Target, a zinc finger DNA binding protein from Obtectomera (possibly one domain of it): MTSQYGDLLARVSSLEKDNIEYKERVSTLENKLELLDKHACGSTIEIRNIPKQINKSKQVITKIVKDIGLALNLEAPIQDAEVRDIHRSKSEAIVVEFTCVSKKESIVAGYKKLNKDRRENKEQQLNTTQINLPEPPRVIYISEFLTLKARHLFYIARESVKNKKLLAAWTSYGKVLVKKEEGATPVRIDEEEDLFKLVI

Starting binder, a nanobody: QVQLQESGGGLVQPGGSLRLSCAASGSTIKNNIMGWYRQTPGNQRELVATILPAGYAIYADSLKGRFTISRENAENTVYLQMNSLKPEDTAIYYCKYVDFPYSSYDEAYWGQGTQVTVSS

Co-folded model of the target and the binder:
Amino acid sequence: MTSQYGDLLARVSSLEKDNIEYKERVSTLENKLELLDKHACGSTIEIRNIPKQINKSKQVITKIVKDIGLALNLEAPIQDAEVRDIHRSKSEAIVVEFTCVSKKESIVAGYKKLNKDRRENKEQQLNTTQINLPEPPRVIYISEFLTLKARHLFYIARESVKNKKLLAAWTSYGKVLVKKEEGATPVRIDEEEDLFKLVI
Amino acid sequence: QVQLQESGGGLVQPGGSLRLSCAASGSTIKNNIMGWYRQTPGNQRELVATILPAGYAIYADSLKGRFTISRENAENTVYLQMNSLKPEDTAIYYCKYVDFPYSSYDEAYWGQGTQVTVSS
Repeated sequence: MTSQYGDLLARVSSLEKDNIEYKERVSTLENKLELLDKHACGSTIEIRNIPKQINKSKQVITKIVKDIGLALNLEAPIQDAEVRDIHRSKSEAIVVEFTCVSKKESIVAGYKKLNKDRRENKEQQLNTTQINLPEPPRVIYISEFLTLKARHLFYIARESVKNKKLLAAWTSYGKVLVKKEEGATPVRIDEEEDLFKLVI
Repeated sequence: QVQLQESGGGLVQPGGSLRLSCAASGSTIKNNIMGWYRQTPGNQRELVATILPAGYAIYADSLKGRFTISRENAENTVYLQMNSLKPEDTAIYYCKYVDFPYSSYDEAYWGQGTQVTVSS
């Protein structure tokens, strides 16, 4: 064997070592990103179907969100200090991050209760005319903001309920929760493996 | 926009095997949930198998052990290996791609379907 062949083998060995190291660094960064994503999503809601306003300022969007809070009959109105960030997403949804998770949870619960009560009373769902926006009425949709990973897990959990492999599935605090059967303790689903183990 | 093309269906005798393919275009399947469903006339589409991005698969209980779903991300293709076929497996088989434009709302994209006929 030539010295040129030995140099090539050393180069390949070095590249293989680097590749392993980079894979480990990528895995570490992905885990850190997921953790940061979960923290940000825990106090965040997504509001859909609000038409774009001529004045696109954050003040206008904030007023819309506060008017929604009033229409939900919350025990405490939404205060400016409770809003850490507010913007429109690429899909035109209004994304609102609150300073505390408990405020986000009260809004989501209030929305679910309002819509349930209105459905039972055969009344209109929450819509834009109820928050001082012009005709025609558009139904307003509010949900917790979920990471893409949580959306995937929640989709499979809901499908597993339809297929009677689980009793129930829901989200709380941005996390996916499932119940295998009546009387069982709810199980939090953080990974695909967690769900797979329950539905096999 | 995602487009799905199924292939590999046909006529097979009971006990036989078929391998269905679903080639996707317009988007990658790498990080998406994919599935196979089937439908007989007069009935709703029913789940056959779902494959998660990490490769875990979930099957309808009645099909467990006979069917295997897999993905080949380099070819942007999902497969369904069907073994020990029975006449009741006769149906149109549809590929499904699931998208999540919003947190609590999913959108399904379907292929045109491929006929599988198991004749006794």

The site centered on a helical stretch of the target bearing R151, H152, Y155 and I156. To one side, the binder's CDR2 met target K165, E192 and F196; to the other, its CDR3 reached the strand residues E46 and R48. Residues are numbered sequentially along each chain, not by an antibody scheme. All structures and changes in binding were predicted by computation, not measured in the laboratory.

## Mutant 1: I33L+Y56F

I33L+Y56F was predicted to reduce affinity sharply compared with the parent sequence, meaning the best design so far. Binder I33, in CDR1, had rested against target H152, Y155 and I156, and binder Y56, in CDR2, against target E192, E193 and F196. Moving a methyl branch and removing a hydroxyl are conservative changes, yet no reliable binding mode emerged. Either could have been responsible.

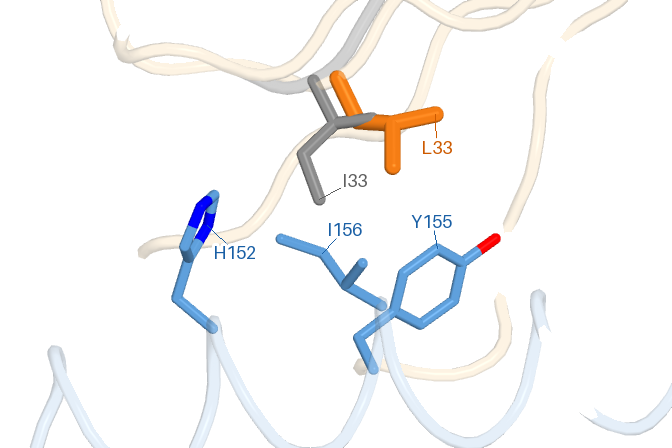
I33L beside target H152, Y155 and I156, with the old side chain gray, the new one orange and target residues blue. Dashes in these pictures mark polar contacts in a single prediction; some don't hold up in repeat predictions, and the text doesn't count them.

## Mutant 2: Y59F+P101V

The modelled grip of Y59F+P101V was no tighter or looser than before, and the parent sequence stayed. Binder position 59, in CDR2, hydrogen-bonded to target K165 through its backbone, with or without the ring hydroxyl. In CDR3, P101 had only grazed target S91 and R151, whereas valine formed a backbone hydrogen bond to R151. Neighboring binder Y102 and S103 also gained contacts, without net benefit.

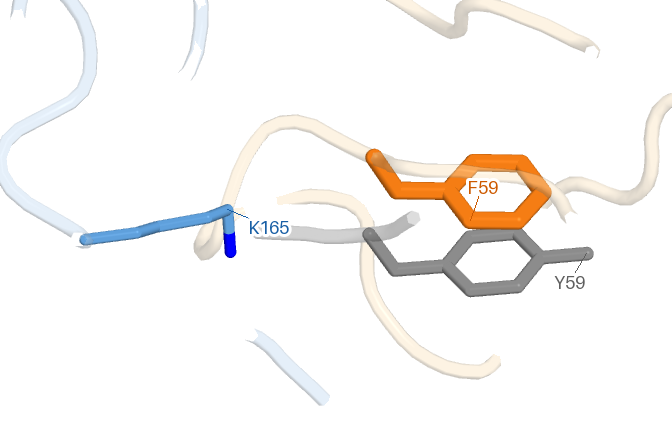
Y59F beside target K165.

## Mutant 3: I33L+G55D+K96S

I33L+G55D+K96S was expected to bind far less avidly than the parent sequence. The binder could not be placed with confidence. Serine was probably too short to keep the hydrogen bond from binder K96 to target Y155, and aspartate at CDR2 position 55 would have brought negative charge near target E192. I33L had now appeared in two large losses, but never alone.

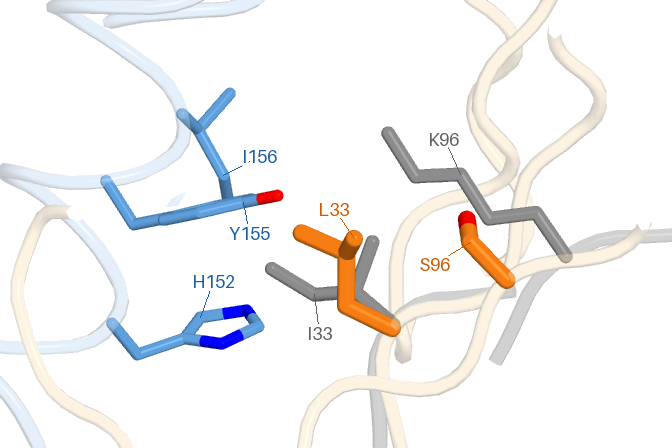
I33L and K96S with target H152, Y155 and I156.

## Mutant 4: Y102N+S103H

In the prediction, Y102N+S103H seemed to bind less strongly than the parent sequence. In CDR3, Y102 had lain against target E46, R48 and S91, while S103 had nestled against target F145 and L146 and hydrogen-bonded to E46 and the L146 backbone. Asparagine merely brushed target K90, S91 and R151. Histidine made no lasting contact, perhaps being too bulky for the serine's niche.

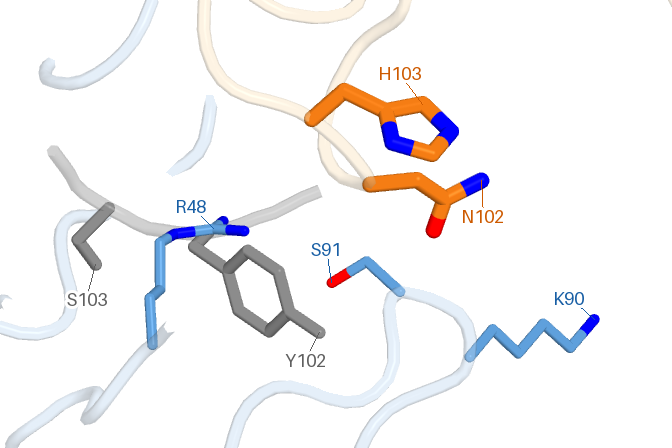
Y102N+S103H with target R48, K90 and S91, the old binder overlaid on the new pose.

## Mutant 5: F100G

Following F100G, the target was predicted to be bound much worse than by the parent sequence. Binder F100, in CDR3, had packed against target R151, H152 and Y155, its backbone hydrogen-bonding to R151. With glycine, no dependable arrangement was found. The edit removed an aromatic surface well suited to those side chains and probably made the loop more flexible.

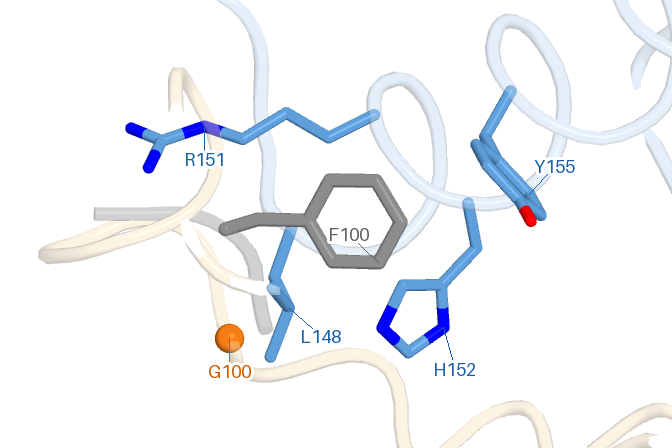
F100G overlaid on the earlier pose, with target L148, R151, H152 and Y155.

## Mutant 6: F100Q+D106Q

F100Q+D106Q was predicted to lower affinity greatly relative to the parent sequence. Besides replacing the ring at binder position 100 with a polar amide, it neutralized CDR3 residue D106, which had touched target Y155 and formed a salt bridge with target R158. The complex was poorly defined, and the cost of losing that charge could not be separated from that of losing the ring.

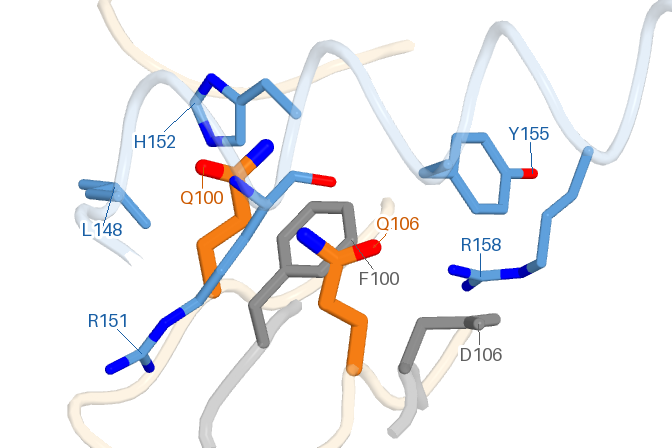
F100Q+D106Q overlaid on the earlier pose, with target L148, R151, H152, Y155 and R158.

## Mutant 7: Y102T

The computed grip of Y102T was about as tight as before, and the edit was not kept. Threonine still packed against target E46 and R48, though no longer S91, and binder Y37 lost its hydrogen bond to target E159. This CDR3 position apparently did not require an aromatic ring.

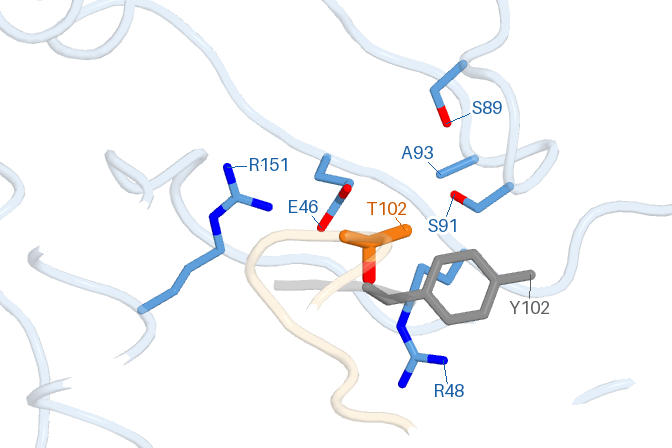
Y102T with target E46, R48, S89, S91, A93 and R151.

## Mutant 8: L52R+F100E

L52R+F100E was expected to bind much less avidly than the parent sequence. Binder L52, in CDR2, had leaned on target I156 and E192. Both edits put charges where hydrophobic side chains had packed, and no convincing pose remained. Although target E192 and R151 offered opposite charges nearby, ion pairing may not have repaid the lost packing and the cost of shedding water.

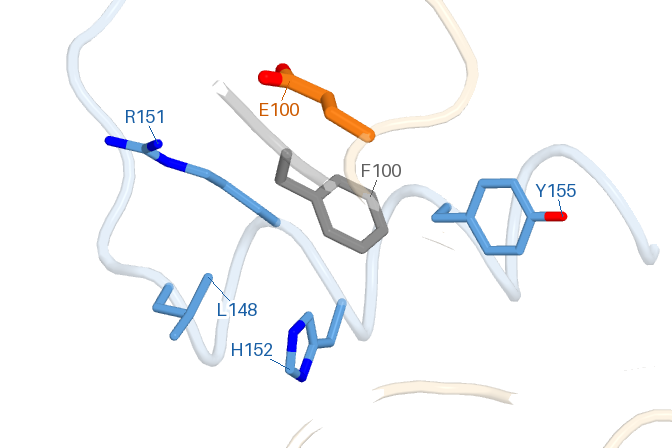
F100E overlaid on the earlier pose, with target L148, R151, H152 and Y155.

## Mutant 9: Y59R+F100R+S103R

After Y59R+F100R+S103R, modelled binding was far worse than for the parent sequence. The binder found no settled position. Arginines at 59 and 100 would have stood near the like-charged target K165 and R151, and the third could have crowded target F145 and L146. Losing binder F100 might alone have sufficed.

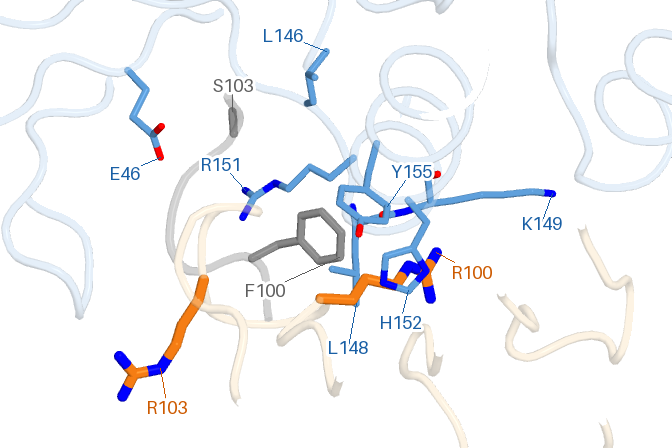
S103R and F100R overlaid on the earlier pose, with target E46, L146, L148, K149, R151, H152 and Y155.

## Mutant 10: F100D

F100D was predicted to reduce affinity compared with the parent sequence. The decline was less severe than for the other F100 mutants, and with no trustworthy pose, contacts could not explain why. A short carboxylate presumably could not replace the ring's packing across target R151, H152 and Y155.

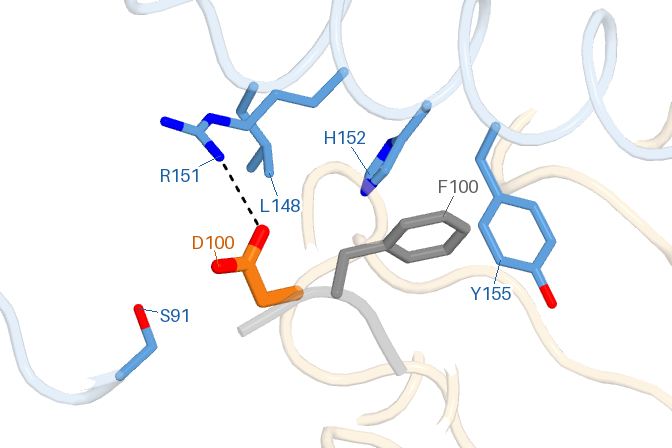
F100D with target S91, L148, R151, H152 and Y155.

## Mutant 11: I58L

The predicted grip of I58L was tighter than before, and this mutant became the parent sequence. Isoleucine at this CDR2 position had touched target K165 and V199; leucine touched I156, E159 and K165. Binder T50, P53 and A54 gained packing against target I156, H152 and E192, respectively, while binder I33 lost target I156 and binder Y56 lost target E193. Branching farther from the backbone may have let CDR2 settle more closely against the helix.

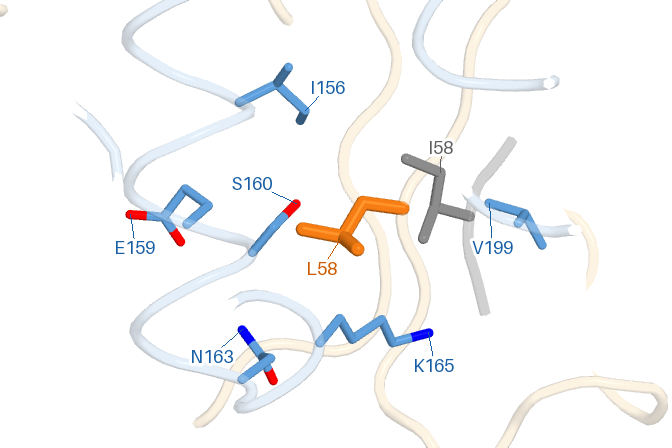
I58L with target I156, E159, S160, N163, K165 and V199.

## Mutant 12: L52Y

As modelled, L52Y appeared to bind far less strongly than the new parent sequence. Tyrosine kept contact with target I156 but exchanged E192 for F196, and the binder shifted. Binder T50 and P53 lost their packing, and A54 its backbone hydrogen bond to target E192. A new salt bridge from binder K96 to target E159 did not compensate. The rigid ring was probably too large for this spot.

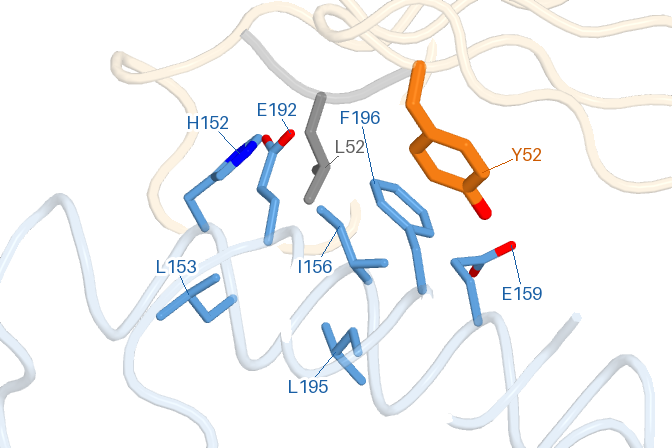
L52Y with target H152, L153, I156, E159, E192, L195 and F196.

## Mutant 13: N31S+L52M+S104T

Following N31S+L52M+S104T, the target was predicted to be bound better than by the parent sequence, and all three edits were carried forward. In CDR1, position 31 lost its backbone hydrogen bond to target H152. Flexible, hydrophobic M52 preserved leucine's contacts with target I156 and E192. In CDR3, T104 kept serine's hydrogen bonds to target E46, traded those to R48 and S143 for the E144 backbone, and packed against L146, plausibly through its added methyl. No edit could be credited individually.

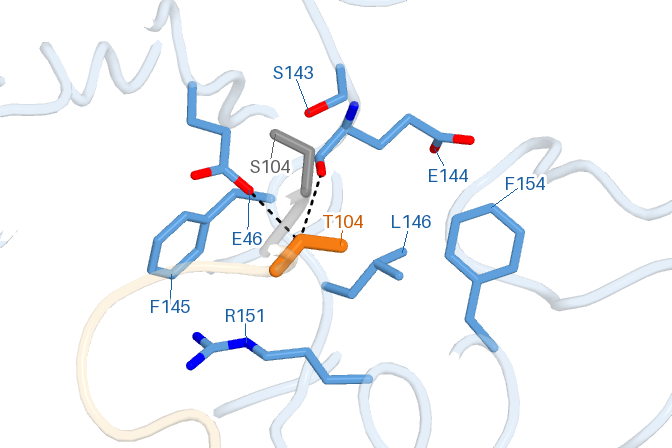
S104T with target E46, S143, E144, F145, L146, R151 and F154.

## Mutant 14: M34V+P53S

M34V+P53S was predicted to preserve the affinity of the parent sequence, which was retained. Binder position 34, in CDR1, had no consistent target contact in either form. In CDR2, P53 had scarcely reached target E192, whereas serine hydrogen-bonded to it through both backbone and side chain. The contacts did not explain why this brought no gain.

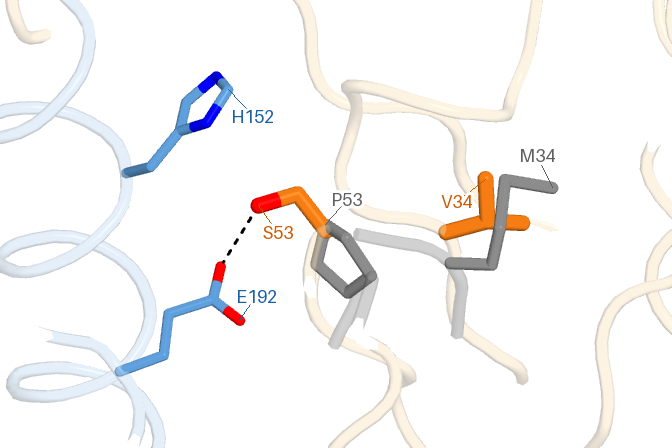
P53S and M34V with target H152 and E192.

## Mutant 15: P53S+V98A

The computed grip of P53S+V98A was tighter than before, and both edits were kept. Binder S53 again engaged target E192, offering the backbone NH and hydroxyl that proline lacks. In CDR3, A98 still touched target Y155, as valine had. Backbone hydrogen bonds appeared from binder S31 and D99 to target H152, and from binder P101 to target R151, although binder T104 lost its packing against target L146. The smaller alanine may have let CDR3 approach the helix, but V98A was never tested alone.

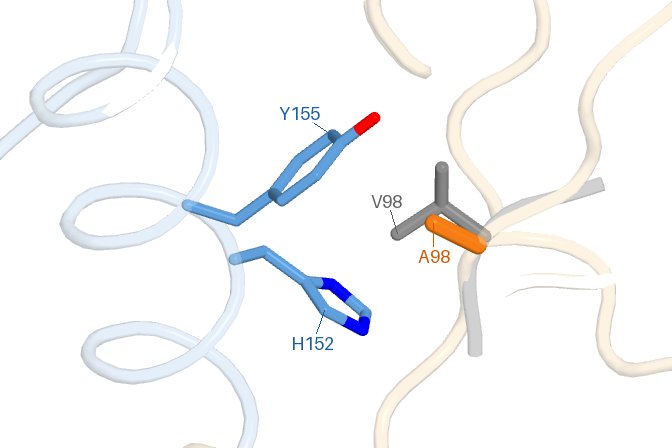
V98A with target H152 and Y155.

## The resulting design

The best design combined N31S+L52M+P53S+I58L+V98A+S104T. It was predicted to bind far better than the starting nanobody, with moderate confidence in the modelled interface.

Its sequence: QVQLQESGGGLVQPGGSLRLSCAASGSTIKSNIMGWYRQTPGNQRELVATIMSAGYALYADSLKGRFTISRENAENTVYLQMNSLKPEDTAIYYCKYADFPYSTYDEAYWGQGTQVTVSS

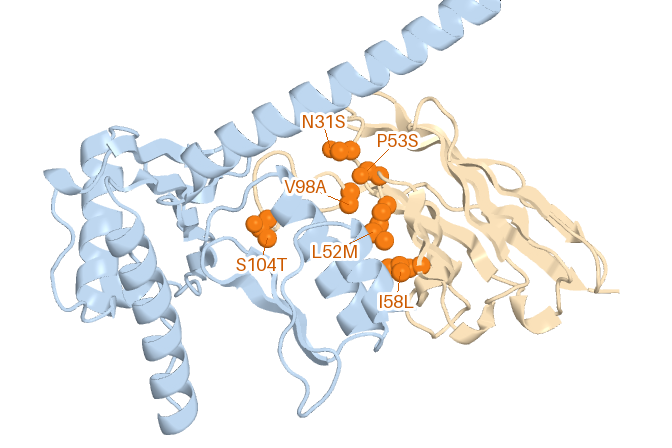
The whole final complex, with the target pale blue, the binder pale orange and side chains that differ from the start as orange spheres.

The predictions favored hydrophobic packing against target R151, H152, Y155 and I156. The clearest case was binder F100, since every mutant lacking that ring fared worse. Beside it, they favored keeping I33 and accepted a small alanine at 98. Binder K96 and D106, the polar partners of target Y155 and R158, also seemed worth keeping, although they, like I33, were changed only in combination.

In CDR2, the predictions favored leucine at 58 and leucine or methionine at 52, with serine at 53 a plausible hydrogen-bond donor to target E192. Near target E46, the best design had small hydroxyl-bearing side chains at binder 103 and 104, while 102 tolerated threonine. The changes to avoid were glycine, polar or charged residues at binder position 100, a bulky ring at 52 and, less certainly, large side chains at 103.